The target is an H-type lectin domain-containing protein from Sporofaciens musculi.

Target sequence: MKKQYVQSGRASTQNVNGYFREIQITFPKAYKTIPTVVASLISVQTDSITVRLGCSVRDISTTGCKVYAMDPEGNITSQGYMITWIAVGEIN

Starting minibinder: DEAAFREFVKRLRDVTEMFFQMKGAISGPIPDEAFEHVLRAVKRMIEEDGLSYSSVLSSRKFLKILKIAVRQERRGKWDESEFDSVN

The predicted pose of the binder on its target:
């Protein structure tokens, strides 16, 4: 059985202008094969009433991925949120 | 530059699809017809405003294009003249 190596981190969404941000995630260690990646928005402030922001993981490679964060209502500033991510896969 | 345009179109499709999914207009991949209407409107905006590809995805006009396109996808009927209001 091949062992799975876990990496994780957080990426800031602060200072995002407009309704959309593209965030590049670089894994500290490259995987041997394309890993499984999940990402989510987390609140880092206590005053979030409703989370309407979405995030989507795209372009997963052995070295990283993209995460899109979007406010479909178009408010310019969305603060108090970060992307948290976990990758799992085979390491070299 | 053809490679830059292909990369832009890929990114545009990804963002458009995510927006449609978040608005509940689609549950899977964006239909090609819907994306072609968005792309046409975006190409017109780039030409008229002189935007770079990197400026498009964060622009307020692109957000207006997306909102119009979602409404038309929900309605099941496309009307190109509604994109004239993006100005």
């Amino acid at each position: 059985m091949k062992k799975q190596y876990v990496q994780s981190g957080r990426a800031s969404t602060q200072n995002v202008n407009g309704y959309f941000r593209e965030i590049q995630i670089t894994f500290p260690k490259a995987y041997k094969t394309i890993p499984t990646v999940v990402a989510s928005l987390i609140s880092v402030q206590t005053d979030s009433i409703t989370v309407r922001l979405g995030c989507s993981v795209r372009d997963i490679s052995t070295t990283g991925c993209k995460v899109y964060a979007m406010d479909p209502e178009g408010n310019i500033t969305s603060q108090g949120y970060m992307i948290t991510w976990i990758a799992v896969g085979e390491i070299n | 530059d053809e490679a830059a345009f292909r990369e832009f179109v890929k990114r545009l499709r990804d963002v458009t699809e995510m927006f449609f999914q978040m608005k509940g207009a689609i549950s899977g991949p964006i239909p090609d017809e819907a994306f072609e209407h968005v792309l046409r409107a975006v190409k017109r905006m780039i030409e008229e405003d002189g935007l770079s590809y990197s400026s498009v995805l964060s622009s307020r006009k692109f957000l207006k294009i997306l909102k119009i396109a979602v409404r038309q996808e929900r309605r099941g009927k496309w009307d190109e003249s509604e994109f004239d209001s993006v100005n």

All structures and binding changes here were computed by a predictive model, and none was measured.

## Round 1

Arg11Phe + Met22Gln, both in the binder's first helix, was expected to hurt binding. Arg11 had formed a salt bridge with target Glu22, while Met22 had rested against target Gly54, Met70 and Pro72. The variant could not be placed reliably on the target. Losing a charge pair or putting an amide on a nonpolar patch could each explain this. The starting design remained the baseline.

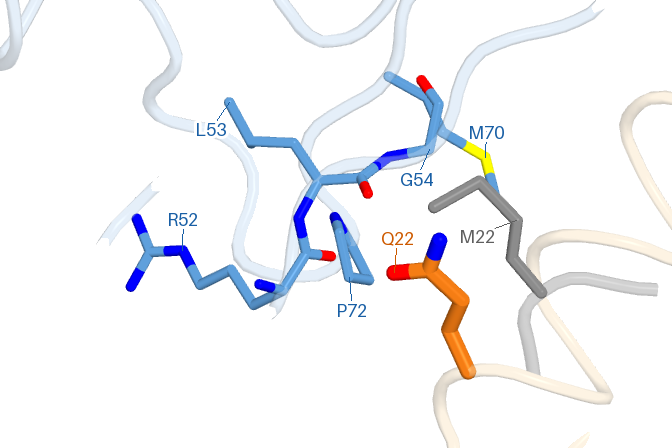
Met22Gln near target Gly54, Met70 and Pro72, with the old side chain in gray, the new one in orange and target residues in blue. Throughout, dashed lines are the polar contacts of just the one model drawn; a bond that most other predictions lack is treated as absent in the text.

## Round 2

Lys10Arg + Ser59His left predicted binding about the same and was not kept. In the first helix, arginine preserved lysine's salt bridge with target Asp59, as suits another long, positive side chain. Binder position 59, in a loop, only grazed target Tyr19 as either serine or histidine. Elsewhere, binder Glu7 lost its salt bridge with target Lys66.

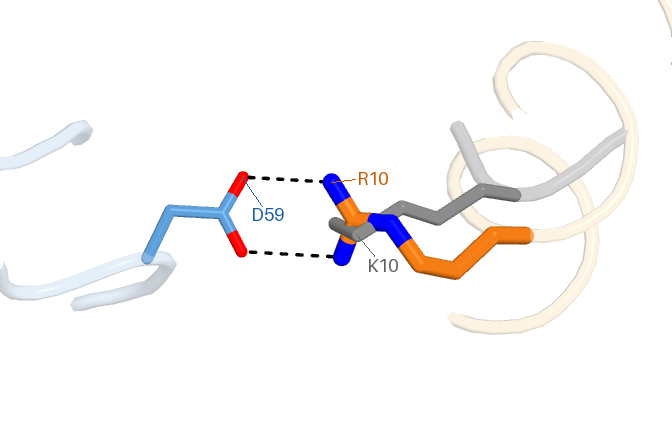
Lys10Arg beside target Asp59.

## Round 3

Met18Thr + Phe62Leu was expected to make little difference, so the baseline stood. Met18, in the first helix, had stretched across target Gly54, Cys55, Ser56, Tyr68 and Met70. The shorter threonine kept Met70 and hydrogen-bonded to target Arg58, while binder Met22 picked up target Cys55. In the fourth helix, position 62 traded target Tyr19 for Phe20. The new contacts may have offset the lost ones.

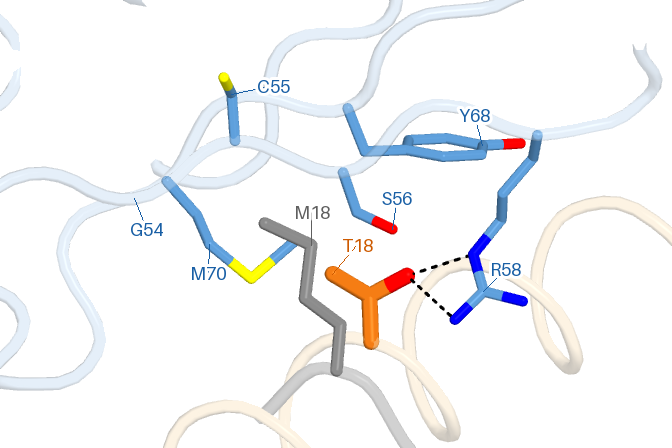
Met18Thr among target Gly54, Cys55, Ser56, Arg58, Tyr68 and Met70.

## Round 4

Phe19Glu was expected to hurt badly and was dropped. The binder's phenylalanine, in the first helix, had lain against target Met70 and Pro72, and with glutamate no dependable binding arrangement emerged. These nonpolar neighbours offer little to compensate a carboxylate for leaving water, which probably explains the loss.

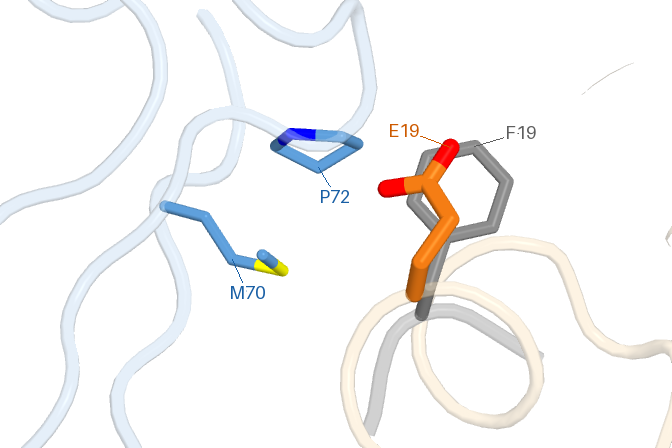
Phe19Glu next to target Met70 and Pro72.

## Round 5

With Glu17Thr, predicted binding hardly moved, and the baseline stayed. This first-helix glutamate had formed a salt bridge with target Arg58, whereas threonine made no lasting contact. The bridge therefore seemed dispensable, perhaps because binder Asp14 also paired with that arginine.

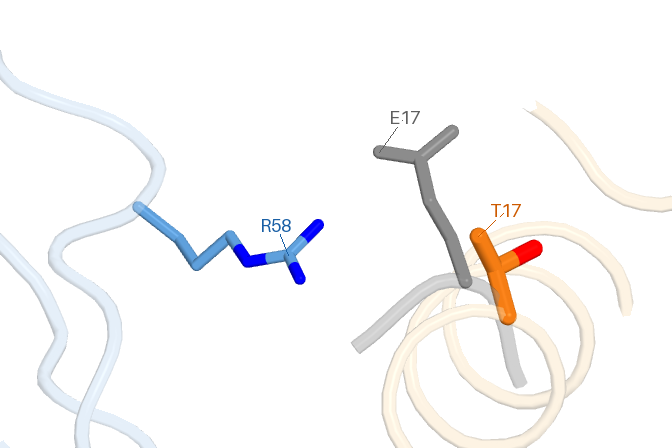
Glu17Thr near target Arg58.

## Round 6

Met18Gly + Lys23Glu was expected to hurt a great deal and was discarded. The model found no convincing way to seat this binder. Glycine removed the side chain that had covered the target's strands around Ser56, Tyr68 and Met70, and it also tends to loosen helices. Further along the first helix, glutamate put a negative charge where Lys23 had paired with target Glu73. Either replacement could have done the damage.

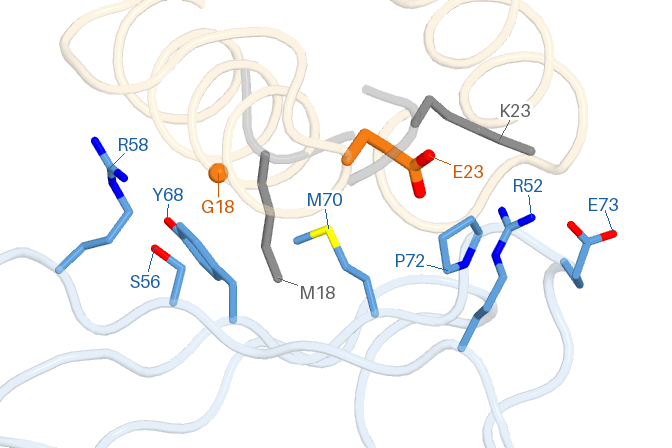
Met18Gly + Lys23Glu with target Ser56, Arg58, Tyr68, Met70, Pro72 and Glu73.

## Round 7

Ser58Gln + Leu63Arg was expected to help, and the pair became part of the baseline. Ser58, in the binder's third helix, had only brushed target Tyr19. The longer glutamine hydrogen-bonded to the backbone of target Tyr19 and Phe20 and leaned against Phe20. In the fourth helix, Arg63 kept leucine's contact with Tyr19 but not that with target Gly74.

Binder Glu7 lost its bridge to target Lys66, and binder Arg11 no longer sat near that like charge. The new backbone bonds were a plausible source of the gain, though neither replacement was tried alone.

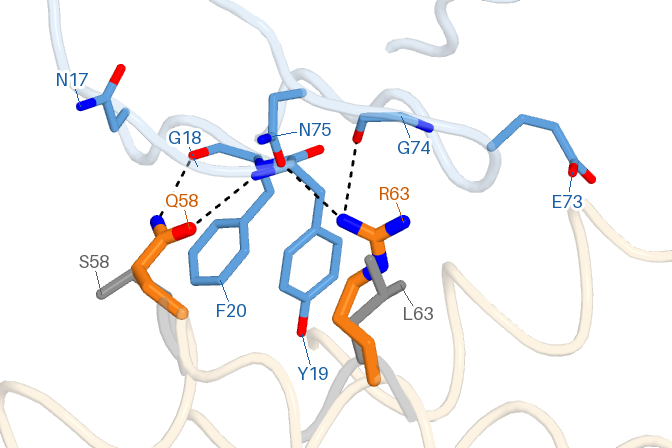
Ser58Gln + Leu63Arg around target Tyr19, Phe20 and Gly74.

## Round 8

Lys10Asn + Phe19Leu was expected to hurt severely, and neither replacement was carried forward. Asparagine lacked the charge that had paired binder Lys10 with target Asp59, and leucine removed the flat ring that had met target Met70 and Pro72. The resulting complex was too uncertain to read contacts from, and this round could not separate the two effects.

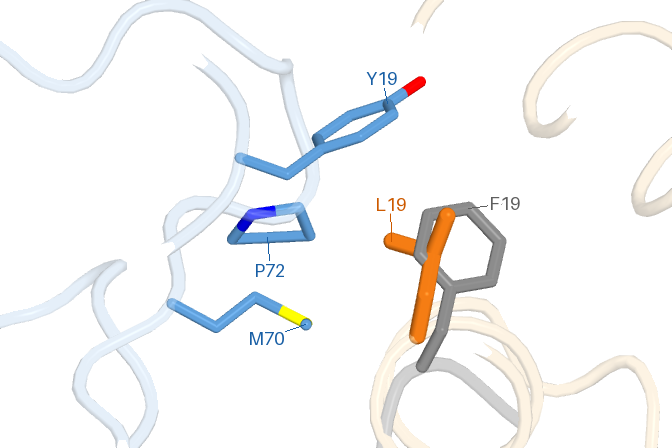
Phe19Leu near target Tyr19, Met70 and Pro72.

## Round 9

Met18Leu was expected to hurt, so methionine stayed. Leucine still touched target Ser56, Tyr68 and Met70 but no longer reached Gly54 and Cys55. Methionine's longer, unbranched chain probably fitted this stretch of strand better. The threonine in round 3 was shorter still, but it had added a hydrogen bond that leucine cannot make and had come with a second replacement.

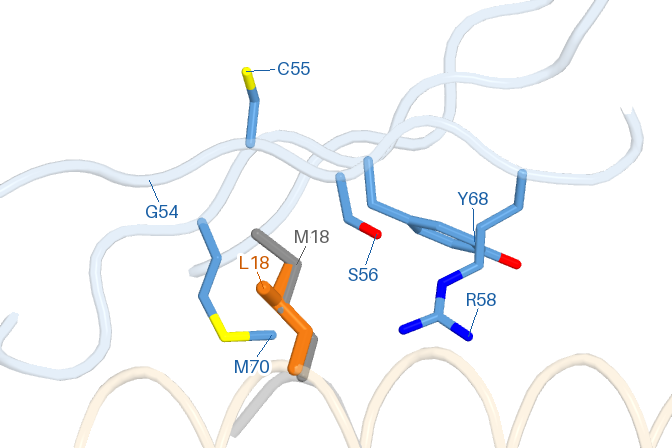
Met18Leu against target Gly54, Cys55, Ser56, Tyr68 and Met70.

## Round 10

Gln58Met was expected to hurt and was set aside. Methionine lay against target Gly18 and Phe20 but, having no amide, gave up glutamine's hydrogen bonds to the backbone of Tyr19 and Phe20. Binder Leu66 also lost target Tyr19, while binder Lys23 gained target Pro72. Because the two side chains are similar in length, the result suggested that the polar tip mattered here.

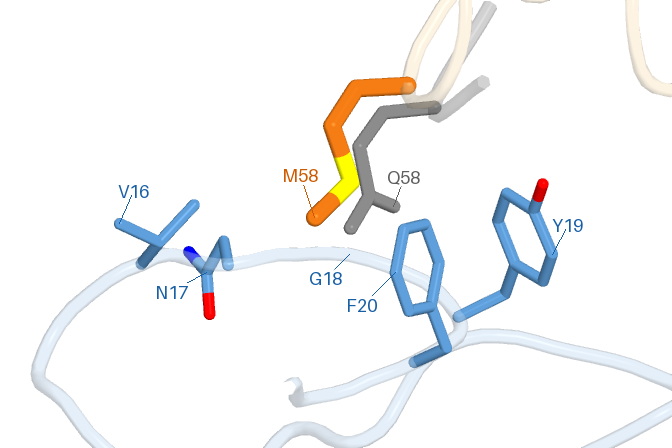
Gln58Met beside target Gly18, Tyr19 and Phe20.

## Round 11

For Leu57His, in the third helix, the expected effect was to hurt binding, and leucine was retained. Histidine kept both the backbone hydrogen bond to target Tyr19 and the contact with target Phe20. The losses fell on other binder residues: Gln58 no longer bonded to the Tyr19 backbone or rested on Phe20, and Leu66 left Tyr19. The more polar, rigid ring may have shifted how this part of the binder sat.

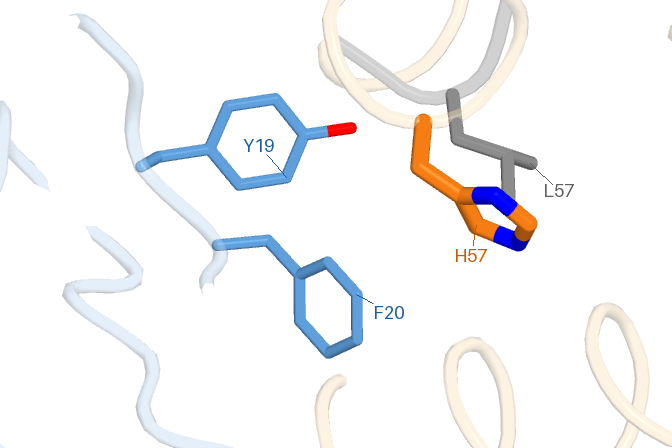
Leu57His with target Tyr19 and Phe20.

## Round 12

Arg11Ile + Met22Asn was expected to hurt heavily and was rejected. Isoleucine could not replace arginine's salt bridge with target Glu22, and the short, polar asparagine was a poor chemical match for target Gly54, Met70 and Pro72. As in round 1, no trustworthy complex was predicted. At least one of these binder positions seemed important, but the paired replacements did not show which.

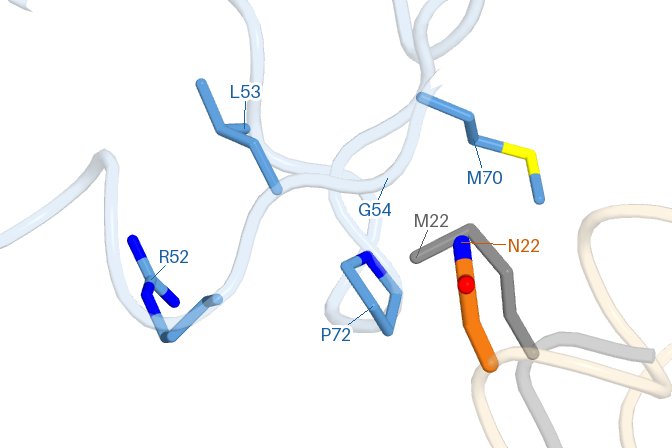
Met22Asn near target Gly54, Met70 and Pro72.

## Round 13

Phe19Leu, this time alone, was expected to hurt sharply and was not adopted. Leucine kept target Met70 and Pro72 and added target Tyr19, and binder Lys23 gained Pro72. However, binder Leu57 lost its backbone hydrogen bond to Tyr19. The branched side chain may have disturbed the fit against that target loop, although the contacts scarcely explained so large a drop. This replacement could have been enough to account for round 8.

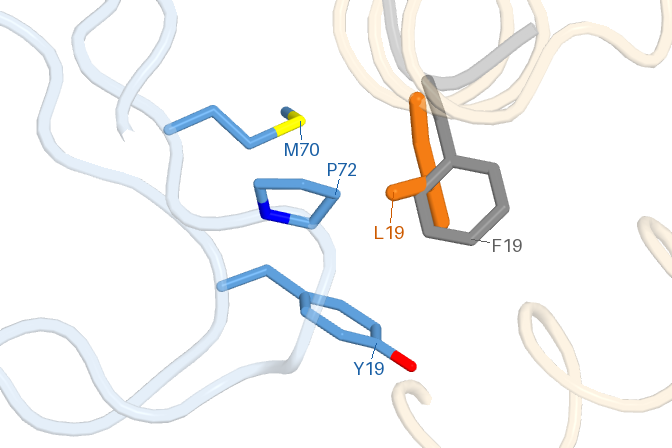
Phe19Leu among target Tyr19, Met70 and Pro72.

## Round 14

Phe19Met was expected to help and joined the baseline. Like leucine, methionine touched target Tyr19 as well as Met70 and Pro72, and binder Lys23 again gained Pro72. This time the backbone hydrogen bond from binder Leu57 survived. A flexible, unbranched chain could probably reach Tyr19 without upsetting its surroundings. Together with the phenylalanine, glutamate and leucine results, this suggested a site that favored nonpolar groups but was particular about their shape.

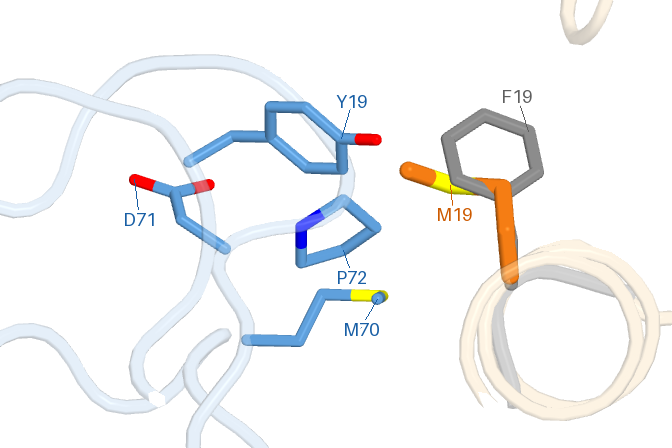
Phe19Met among target Tyr19, Met70 and Pro72.

## Round 15

Lys10Leu was expected to hurt, and the baseline kept its lysine. The salt bridge with target Asp59 disappeared, and leucine found no consistent contact in its place. Since arginine had kept the bridge in round 2 with no net cost to that variant, positive charge was probably what this position supplied.

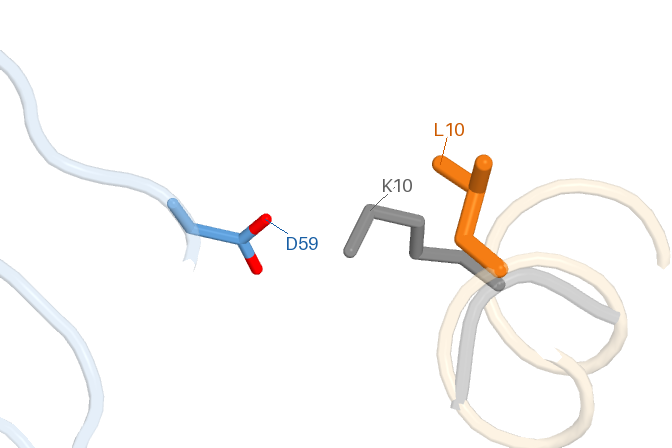
Lys10Leu near target Asp59.

## Round 16

Val70Ala, in the binder's fourth helix, was expected to help and was carried forward. Neither valine nor alanine made a persistent contact with the target. Elsewhere, binder Arg63 gained contact with target Gly74 and lost a hydrogen bond to target Asn75, while binder Val15 lost target Tyr68. The smaller, helix-friendly alanine may have let the helix settle differently, but the contacts did not clearly explain the gain.

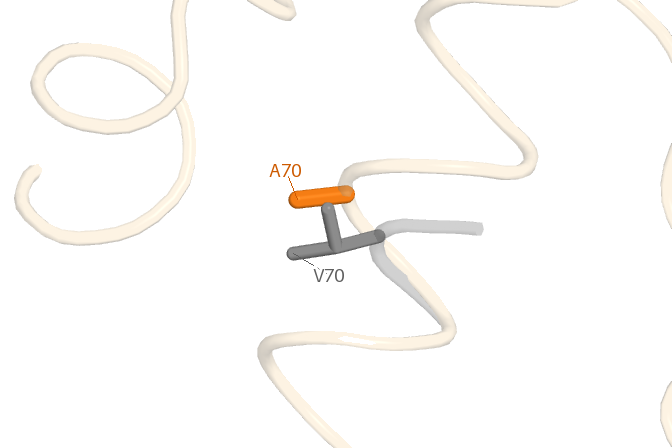
Val70Ala, with no target residue close enough to be drawn.

## Round 17

Glu17Leu was expected to hurt and was left out. Leucine made only glancing contact with target Arg58, where glutamate had formed a salt bridge. On the binder, Lys23 lost target Pro72, Arg63 lost Gly74 and Leu66 lost Tyr19, while Lys10 came near the like charge of target Lys66.

Threonine had given up the same bridge harmlessly on an earlier baseline, so that loss alone was an incomplete explanation. A larger, nonpolar group beside the arginine may have unsettled the wider interface.

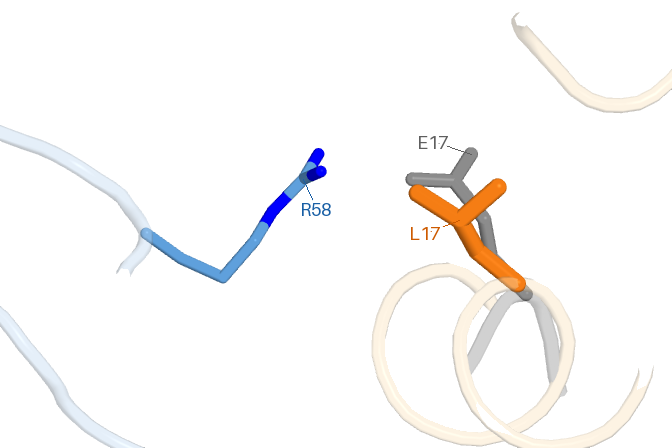
Glu17Leu beside target Arg58.

## Round 18

Glu7Ser was expected to neither help nor hurt, and the baseline was unchanged. This first-helix glutamate had bridged to target Lys66 in the starting design but by now had no regular partner, and serine found none either. Binder Asp14 gained a salt bridge with Lys66, without an evident net benefit.

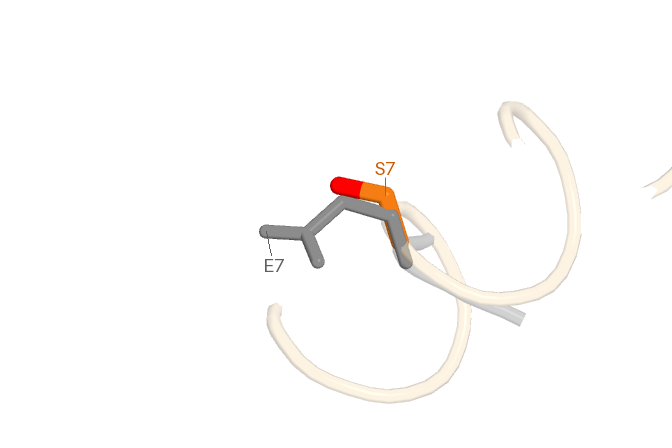
Glu7Ser, with no target residue near enough to be shown.

## The final design and what the target favors

The best design was the baseline from round 16, carrying Phe19Met + Ser58Gln + Leu63Arg + Val70Ala. It was predicted to bind far better than the start, and its interface was modelled with confidence.

Final sequence: DEAAFREFVKRLRDVTEMMFQMKGAISGPIPDEAFEHVLRAVKRMIEEDGLSYSSVLQSRKFRKILKIAARQERRGKWDESEFDSVN

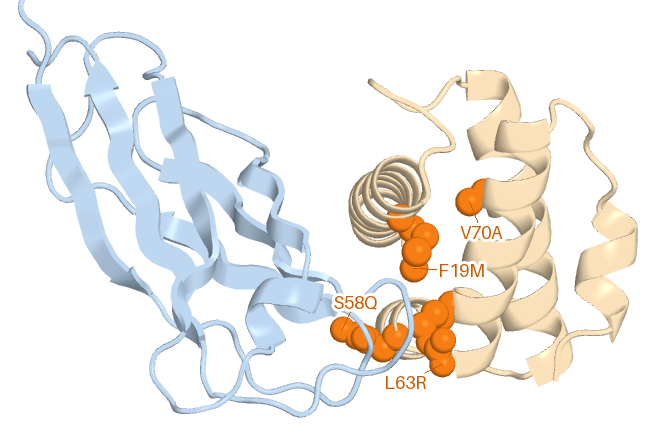
The whole final complex, with the target in pale blue, the binder in pale orange and the side chains that differ from the start as orange spheres.

The predictions favored a nonpolar face on the first helix, with methionines at binder positions 18, 19 and 22 covering the target surface around Gly54, Tyr68, Met70 and Pro72. Methionine outperformed leucine at both 18 and 19, although Met22 was never replaced alone.

At target Tyr19 and Phe20, they favored leucine at binder position 57 and glutamine at 58, combining nonpolar contact with hydrogen bonds to the target backbone. Binder Arg63 and Leu66 also rested on Tyr19, and alanine was preferred to valine at binder position 70, apparently for indirect reasons.

Around the edges, the models supported a positive side chain at binder position 10, facing target Asp59. Binder Arg11 paired with target Glu22, Lys23 and Lys67 with Glu73, and Asp14 and Glu17 with Arg58, where binder Gln21 added a hydrogen bond. Most of these were not tested singly, and the Glu17 bridge appeared optional.

The predictions argued most strongly against glutamate or leucine at binder position 19. They also disfavored leucine at 10, 17 or 18, histidine at 57 and methionine at 58. Glycine at 18, a negative charge at 23, nonpolar residues at 11 and amides at 22 appeared only in pairs that fared poorly, so each remained suspect without being individually to blame.